# Designing a nanobody against molybdopterin molybdenumtransferase

Target, molybdopterin molybdenumtransferase from Rhodospirillales (possibly a single domain): MLDVAVARARILEKLSPCGLETVSVAHACGRVLAAPVVARLSNPPVSVSSMDGYAVRIDDAQEGATLDIIGEAPAGHPSSLTVKKGQCIRLFTGSQIPAGADTVLIQENMRRDGNAVTLLSGGKAGQFIRKQGQDFQKGETLLPAGKVLTARDIGLAAAAGHVWLTVSRRPRVGILATGDEIVLPGTRPNLIPL

Starting nanobody binder, numbered sequentially along the chain: QVQLVESGGGSAQPGGSLRLSCAVSGSISGLISMGWFRQAPGKQRELVARIRAAGYSTNYADSVKGRFTISRDNGWNTVYLQSNSLKPEDSAVYYCNVLDLSALGFGLYTYWGQGTQVTVSS

Modelled complex:
């Protein structure tokens, strides 16, 4: 009869890693990641506003300045216009920052009169902008291979541009139970496993 | 509501050290990373250092590699920046940053502290 350590070594010697499969991120929770998750997109993928307000040039952002509204850029509908001296573009939380602008002035700090706005107090360069890639950049490794994927990991992978992940296949396991646990009438009782 | 409160800023001589701390309170649904950014007058806010919850990997700006060290307590209630060999160009407002996955799983939210001033004499 083999020693338990020798038997275990022989069994482990015969094992090989399971193959790979691709699963959707929706079915990846609890799976073992087979390859690193590398960001396919920067986050944010473009510079975006963190506030509702107006995209401006910092050089125009003095208290009392009046700026011409030349357009609007809702979230998901970026403006093709370029902000020039004395101009602004109306934008909202999540809106892409239009070309020429480098600063967002919040609407609470502005007084709108028709197609013009007046700044009620000065702005700071770059304020209220989430810069492209500030959270992570395209090409960064975000999750290592071998990680058991959590819901958090799945959300991160999705935010990084992944809809499918390469994971290890689940093993197919056979279980053999052996032993003799029959207690005959009139014999001393055995301890019952808990 | 998540709150981030920075401390440990102040004045230093060139070559000196400061240790910045950020106390994090409130409900964080799915912590992705904590970090430090800085902004000098007239400049854009830039990453200084970041530590990720998954795998505990760190990222440093090239300008601070070898001089600054980011760390955190075991509970992720405090993130630290040990800032050694300070230079005049390190003068800026330093902001604590938390990247969180929303409870609904749709997006990443970023939280900022109010900032702490670091001034290195020239």
């Amino acid at each position: 009869m083999l020693d338990v350590a020798v038997a275990r070594a022989r069994i482990l010697e015969k094992l090989s890693p399971c193959g790979l499969e691709t699963v959707s991120v929706a079915h990846a929770c609890g799976r073992v990641l087979a390859a690193p998750v590398v960001a396919r997109l920067s986050n944010p993928p473009v510079s975006v506003s963190s506030m509702d307000g107006y995209a401006v040039r910092i050089d125009d952002a003095q208290e009392g300045a009046t700026l011409d509204i030349i357009g609007e850029a809702p979230a998901g509908h970026p403006s093709s216009l370029t902000v020039k001296k004395g101009q602004c573009i109306r934008l909202f939380t999540g809106s892409q920052i239009p070309a020429g602008a480098d600063t967002v002035l919040i609407q609470e700090n502005m007084r709108r009169d028709g197609n013009a706005v007046t700044l009620l107090s000065g702005g700071k360069a770059g304020q209220f902008i989430r810069k492209q890639g500030q959270d992570f950049q395209k090409g960064e490794t975000l999750l290592p291979a071998g990680k058991v994927l959590t819901a958090r990991d799945i959300g991160l992978a999705a935010a990084a541009g992944h809809v499918w992940l390469t994971v290890s296949r689940r093993p197919r396991v056979g279980i053999l139970a052996t032993g003799d646990e029959i207690v005959l009438p009139g014999t001393r009782p055995n301890l019952i496993p808990l | 509501q998540v709150q981030l409160v920075e401390s440990g800023g102040g004045s230093a001589q060139p070559g000196g050290s400061l240790r910045l701390s950020c106390a994090v309170s409130g409900s964080i649904s799915g912590l992705i990373s904590m970090g430090w950014f800085r902004q000098a007058p007239g400049k854009q806010r830039e990453l200084v250092a970041r530590i990720r919850a998954a795998g505990y990997s760190t990222n440093y700006a090239d300008s601070v590699k070898g001089r600054f060290t980011i760390s955190r307590d075991n509970g992720w209630n405090t993130v630290y920046l040990q800032s050694n060999s300070l230079k005049p160009e390190d003068s800026a407002v330093y902001y604590c940053n938390v990247l969180d996955l929303s409870a609904l799983g749709f997006g990443l939210y970023t939280y900022w502290g109010q900032g702490t001033q670091v001034t290195v004499s020239s």

All structures and binding outcomes here are computed, and none has been measured in an experiment.

## The binder's CDR1 loop

Q: Binder Ile28 has no steady contact with the target. Can you tell me how predicted binding shifts, if at all, with p.Ile28Leu?

A: It doesn't shift appreciably, so the starting design remains the incumbent, the best design so far. Leu28 makes no lasting contact either, and exchanging similar hydrophobic side chains here probably changes little that the target encounters.

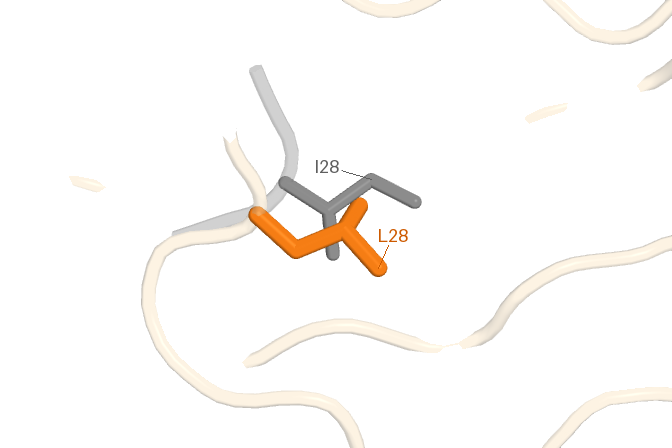
The p.Ile28Leu site, with the old side chain gray and the new one orange; target residues, blue in close-ups, are too distant to appear here. Only one of the repeated predictions is pictured each time, with dashes for its possible hydrogen bonds; a bond that most other predictions lack is treated as absent in the text.

Q: Binder Leu31 hydrogen-bonds through its backbone to target Arg152. Any predicted binding penalty from p.Leu31Pro?

A: Yes, a penalty, and Leu31 stays. The variant cannot be placed reliably on the target. Proline lacks an amide hydrogen and restricts the backbone, so it may disturb the loop shape that meets Arg152.

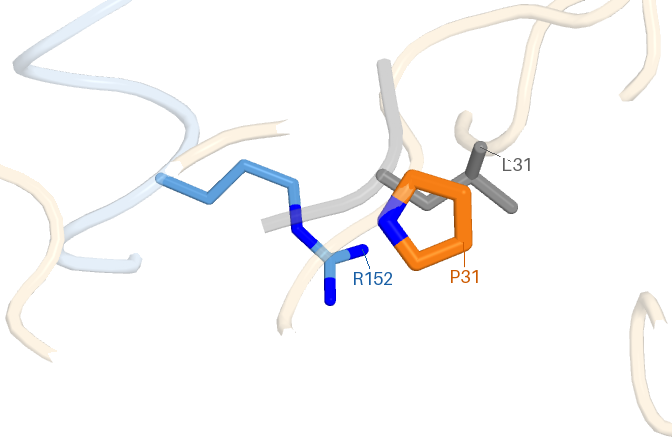
The p.Leu31Pro variant overlaid on the incumbent's pose, beside target Arg152.

## The binder's CDR2 and CDR3 loops

Q: In CDR2, binder Arg52 forms a salt bridge with target Glu140 and rests against target Leu142. Is the effect of p.Arg52Lys on predicted affinity positive, negative, or null?

A: Strongly negative, so Arg52 is retained. No trustworthy bound arrangement emerges. Lysine keeps the positive charge, which suggests that charge alone is insufficient and that arginine's reach or broad, flat guanidinium group matters.

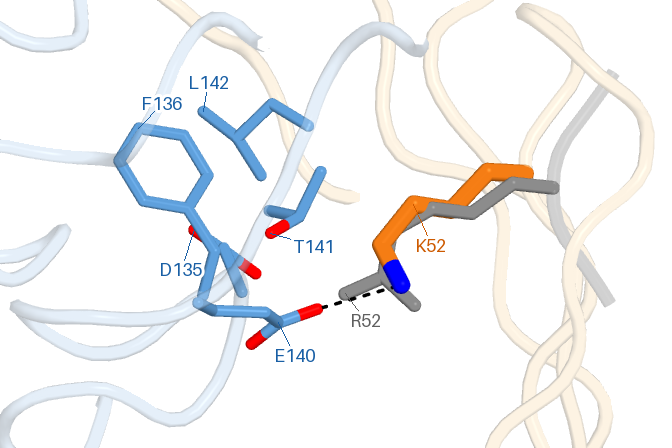
The p.Arg52Lys replacement with target Asp135, Phe136, Glu140, Thr141 and Leu142.

Q: In CDR3, binder Leu101 lies against Arg152 and Gly155 on a target helix. Consider p.Leu101Tyr. Does it raise, lower, or preserve modelled binding?

A: It lowers it, and the incumbent stands. The variant's placement is uncertain. Gly155 has no side chain and lets leucine approach the helix closely, so a longer, rigid tyrosine may fit poorly in the same space.

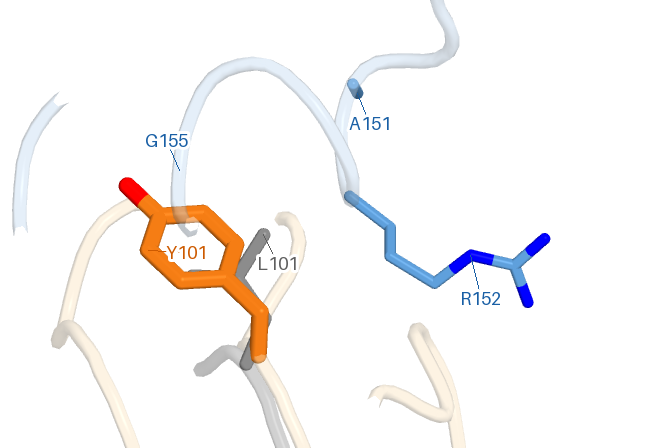
The p.Leu101Tyr replacement with target Ala151, Arg152 and Gly155.

Q: Binder Thr110, in CDR3, hydrogen-bonds to target Asp135. Tell me what p.Thr110Lys does to predicted affinity.

A: It lowers it sharply, and the replacement is dropped. There is no dependable model of the new contacts. Lysine might seem a natural partner for Asp135, but target Arg130 is also nearby and could repel a long, positive side chain.

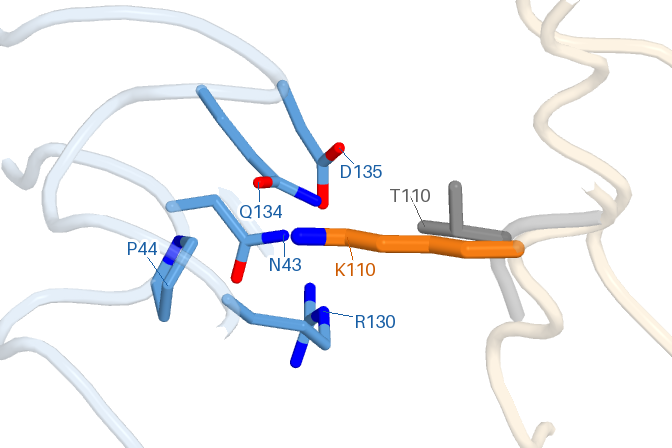
The p.Thr110Lys variant overlaid on the incumbent's pose, near target Arg130, Gln134 and Asp135.

Q: Binder Gly107, also in CDR3, makes no consistent target contact. How does computed binding shift, if at all, with p.Gly107Glu?

A: It shifts upward, and this variant becomes the incumbent. Glu107 has no steady partner either, so the contacts do not explain the gain. Reduced loop flexibility or longer-range electrostatic attraction might contribute.

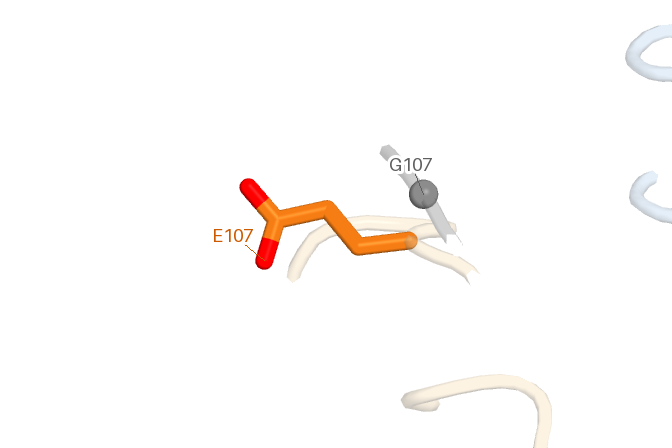
The p.Gly107Glu replacement, with no target residue near enough to draw.

Q: Binder Leu99, near the start of CDR3, sits against target Asp135. Any predicted binding penalty from p.Leu99Asn?

A: Yes, a large one, so Leu99 stays. The modelling finds no convincing complex. Although asparagine could in principle hydrogen-bond to aspartate, leucine's nonpolar bulk may matter more, filling space against the target loop or supporting CDR3.

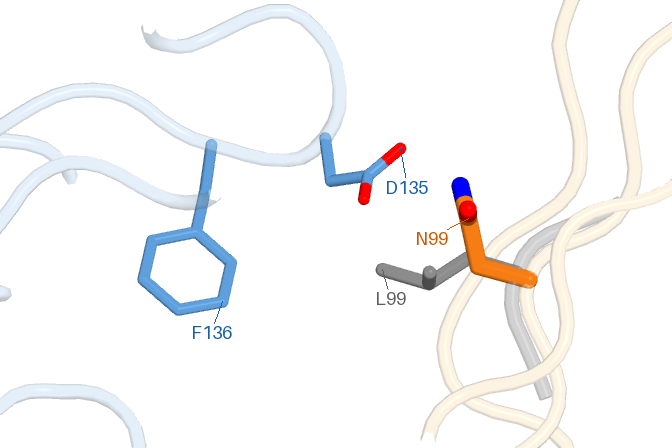
The p.Leu99Asn variant overlaid on the incumbent's pose, with target Asp135 and Phe136.

Q: Binder Arg50, in CDR2, hydrogen-bonds to the backbone of target Gln134 and Asp135 and forms a salt bridge with target Glu140. Is the effect of p.Arg50Val on expected affinity positive, negative, or null?

A: Negative by a wide margin, and the incumbent holds. How the variant would sit is unresolved. Short, nonpolar valine can supply neither those hydrogen bonds nor the charge, so it probably removes an anchor on the target loop.

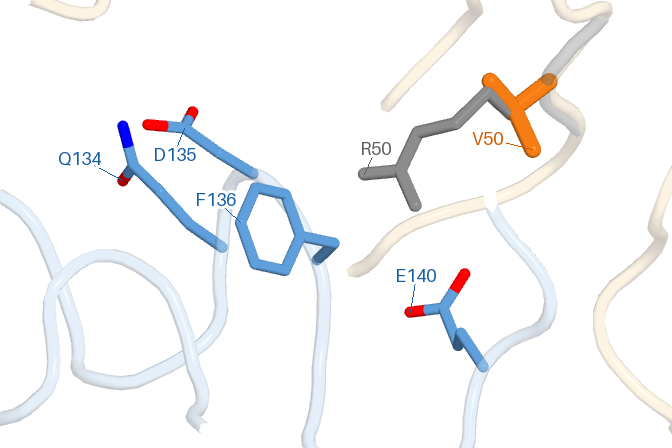
The p.Arg50Val variant overlaid on the incumbent's pose, with target Gln134, Asp135, Phe136 and Glu140.

## Around the target helix carrying Arg152

Q: Binder Leu108, in CDR3, touches target Phe136 and Ala159. Consider p.Leu108Phe. Does it raise, lower, or preserve predicted binding?

A: It raises it, and Phe108 joins Glu107 in the incumbent. The ring keeps both contacts and also reaches target Asn43 and Leu156, while binder Leu101 gains contact with Leu156 too. The larger aromatic surface seems to cover this mostly hydrophobic patch more fully.

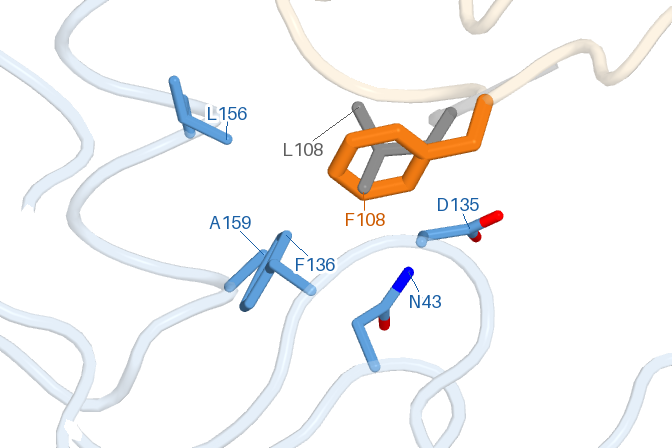
The p.Leu108Phe replacement with target Asn43, Asp135, Phe136, Leu156 and Ala159.

Q: Binder Leu101 now nestles against target Arg152 and Leu156, and its backbone hydrogen-bonds to Arg152. Tell me what p.Leu101Pro does to modelled affinity.

A: It lowers it greatly, so Leu101 remains. No reliable binding geometry is found. Proline may distort the backbone while giving up leucine's reach. Together with the tyrosine result, this suggests that the helix needs a particular shape as well as a nonpolar surface.

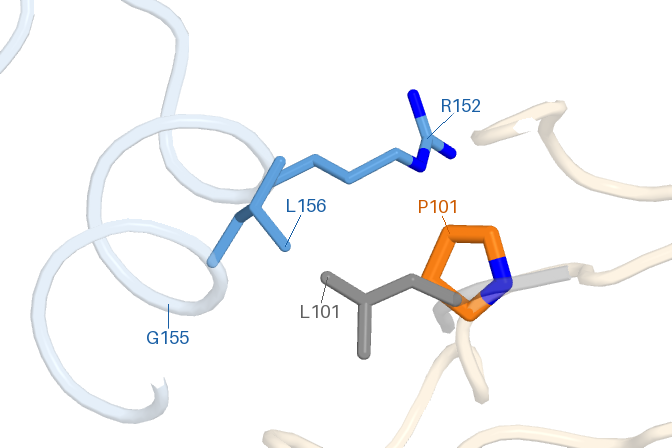
The p.Leu101Pro variant overlaid on the incumbent's pose, with target Arg152, Gly155 and Leu156.

Q: Binder Leu99 still leans on target Asp135. With binder Phe108 now in place, how does predicted binding shift, if at all, with p.Leu99Asn?

A: It shifts steeply downward again, and the incumbent is unchanged. The complex is once more uncertain. Added packing elsewhere in CDR3 apparently cannot make up for what Leu99 provides.

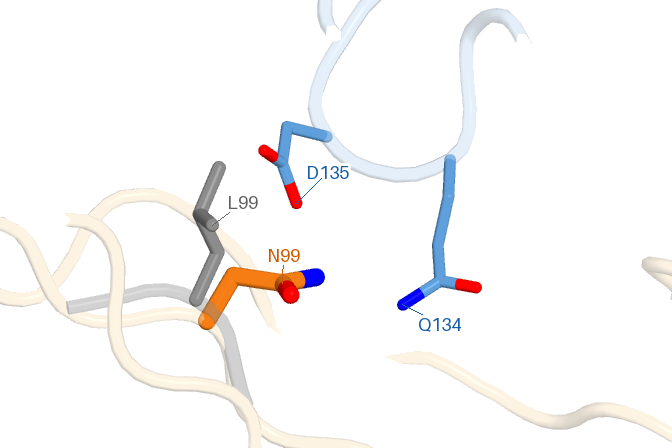
The p.Leu99Asn replacement with target Gln134 and Asp135.

Q: Binder Leu104, in CDR3, only grazes target Ala151. Any computed binding penalty from p.Leu104Ile?

A: None to speak of, and no bonus either, so Leu104 is kept. Ile104 has no persistent target contact. The position appears peripheral enough for a change in side-chain branching to matter little.

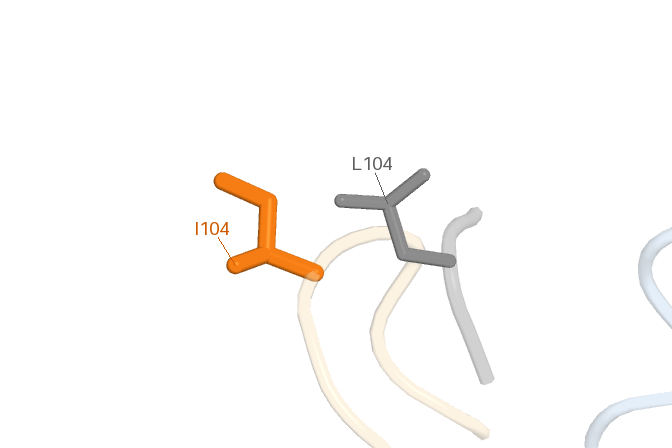
The p.Leu104Ile site, with the incumbent overlaid on the variant's pose and no target residue close enough to show.

Q: Binder Gly30, in CDR1, just brushes target Arg152. Is the effect of p.Gly30Glu on predicted affinity positive, negative, or null?

A: Negative, and Gly30 stays. Glu30 does lie against Arg152 and form a salt bridge with it, but binder Leu101 loses contact with target Leu156. The new ion pair may not repay the lost hydrophobic packing or the loss of glycine's backbone freedom.

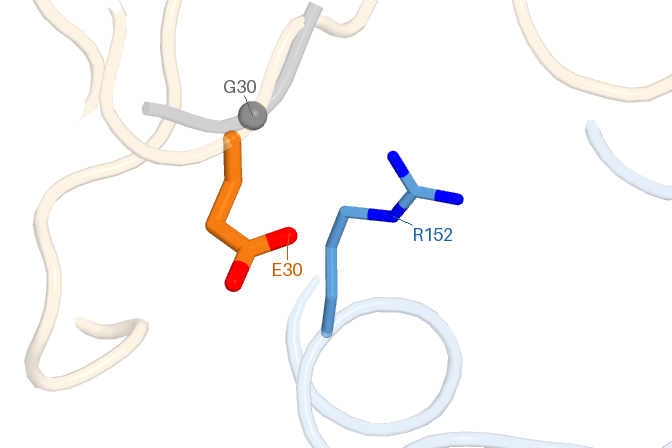
The p.Gly30Glu replacement beside target Arg152.

## The target loops from Arg130 to Pro144

Q: Binder Thr110 still hydrogen-bonds to target Asp135. Consider p.Thr110Asp. Does it raise, lower, or preserve modelled binding?

A: It raises it, and Asp110 is carried forward with Glu107 and Phe108. Asp110 rests against target Arg130, forms a salt bridge with it and hydrogen-bonds to target Gln134. Elsewhere, binder Arg50 gains packing against target Asp135, while binder Phe108 loses its contact with target Phe136.

The gains seem to outweigh both that loss and the like charge of nearby Asp135. Since lysine fares so poorly here, Arg130 probably determines which charge this position prefers.

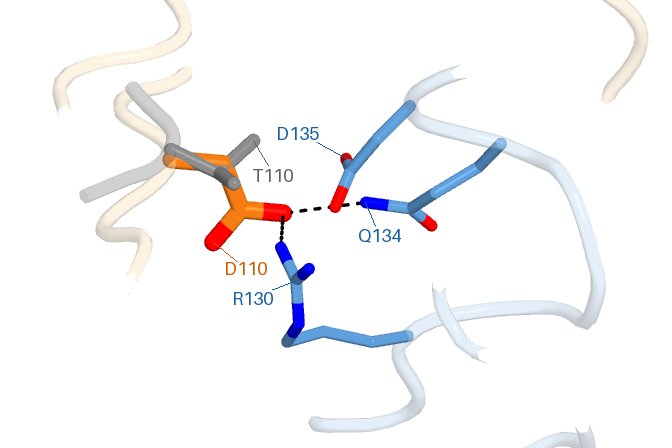
The p.Thr110Asp replacement with target Arg130, Gln134 and Asp135.

Q: Binder Arg52 retains its salt bridge to target Glu140 and its contact with target Leu142. Tell me what p.Arg52Asn does to expected affinity.

A: It lowers it, so Arg52 stays. Asn52 hydrogen-bonds to the backbone of Leu142, binder Ser57 bonds to the backbone of target Thr141, and binder Asn59 touches and hydrogen-bonds to Glu140.

However, the salt bridge from position 52 is gone, and binder Arg50, Ala54 and Leu101 lose their packing against target Asp135, Lys147 and Gly155, respectively. The new hydrogen bonds apparently cannot compensate. With lysine also disfavored, arginine's combination of charge and shape is the likely advantage.

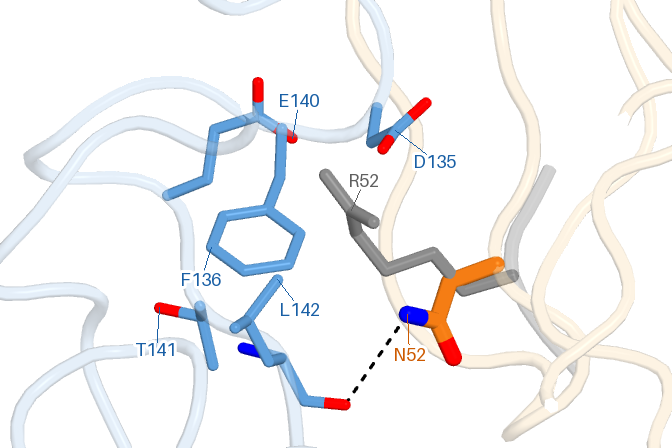
The p.Arg52Asn replacement with target Asp135, Phe136, Glu140, Thr141 and Leu142.

Q: Binder Gly55, in CDR2, makes only glancing contact with target Pro144. Can you tell me how predicted binding shifts, if at all, with p.Gly55Asn?

A: It shifts downward, and Gly55 is retained. Asn55 settles against Pro144, and binder Arg52 gains a hydrogen bond to the backbone of target Asp135. The backbone hydrogen bond to target Arg152 passes from binder Ser29 to Leu31. These contacts do not clearly explain the decline, though glycine may suit the bend of CDR2 better.

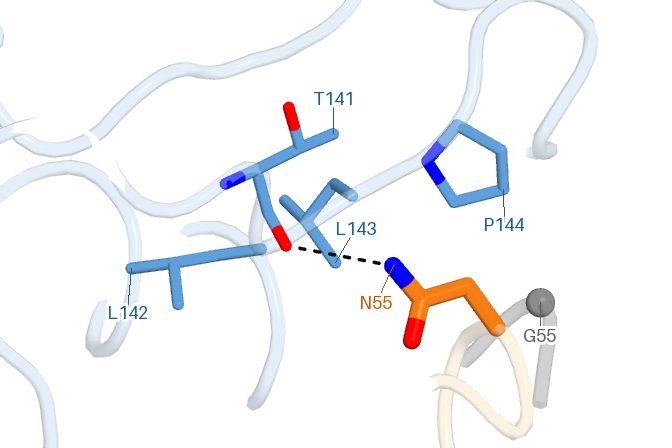
The p.Gly55Asn replacement with target Thr141, Leu142, Leu143 and Pro144.

Q: Binder Arg50 hydrogen-bonds to the backbone of target Gln134 and Asp135, presses against Asp135 and pairs with target Glu140. Any predicted binding penalty from p.Arg50Gln?

A: Yes, a heavy one, and the incumbent stands. The variant has no well-defined position on the target. Glutamine can donate hydrogen bonds but is shorter and uncharged. Taken with the valine result, this suggests that the site depends on arginine's reach, charge and hydrogen bonding together.

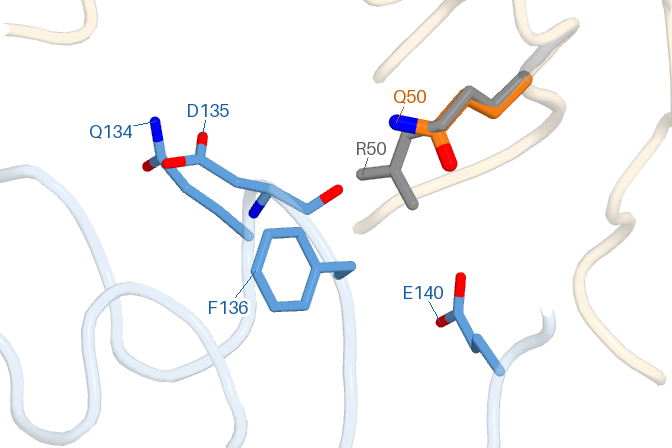
The p.Arg50Gln variant overlaid on the incumbent's pose, with target Gln134, Asp135, Phe136 and Glu140.

## The whole interface

The best design overall carries p.Gly107Glu/p.Leu108Phe/p.Thr110Asp. It is predicted to bind far better than the starting nanobody, and its interface is modelled with confidence.

Final sequence: QVQLVESGGGSAQPGGSLRLSCAVSGSISGLISMGWFRQAPGKQRELVARIRAAGYSTNYADSVKGRFTISRDNGWNTVYLQSNSLKPEDSAVYYCNVLDLSALGFEFYDYWGQGTQVTVSS

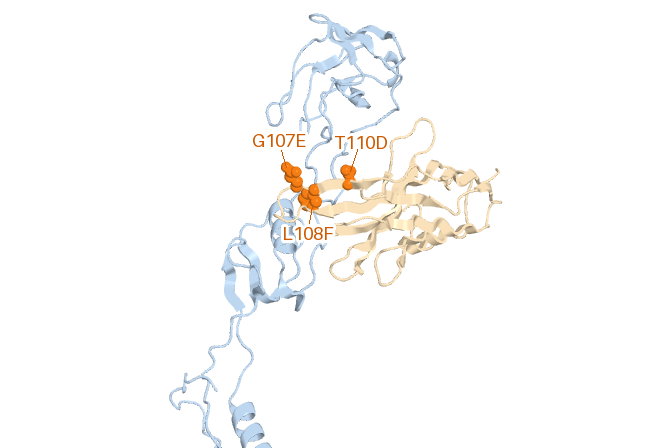
The final complex, with the target pale blue, the binder pale orange and the side chains that differ from the start as orange spheres.

Against the target's loops, the predictions favor precisely placed charges. Binder positions 50 and 52 both prefer arginine, which pairs with target Glu140; Arg50 also holds the backbone of target Gln134 and Asp135. Binder position 110 prefers aspartate facing target Arg130, and position 99 does much better with leucine than with asparagine, despite its acidic neighbor on the target.

Against the target's helix, they favor fitted hydrophobic side chains: binder Leu101 on target Arg152, Gly155 and Leu156, and binder Phe108 on target Leu156, Ala159 and the nearby loop residue Asn43. Glutamate is favored at binder position 107 without a steady contact, while positions 28 and 104 accept either leucine or isoleucine.

In the binder, the predictions argue against proline at 31 or 101, tyrosine at 101, lysine at 110, and shorter substitutes for Arg50 or Arg52. They also favor keeping glycine at 30 and 55, where glutamate and asparagine, respectively, add a local contact yet weaken predicted binding.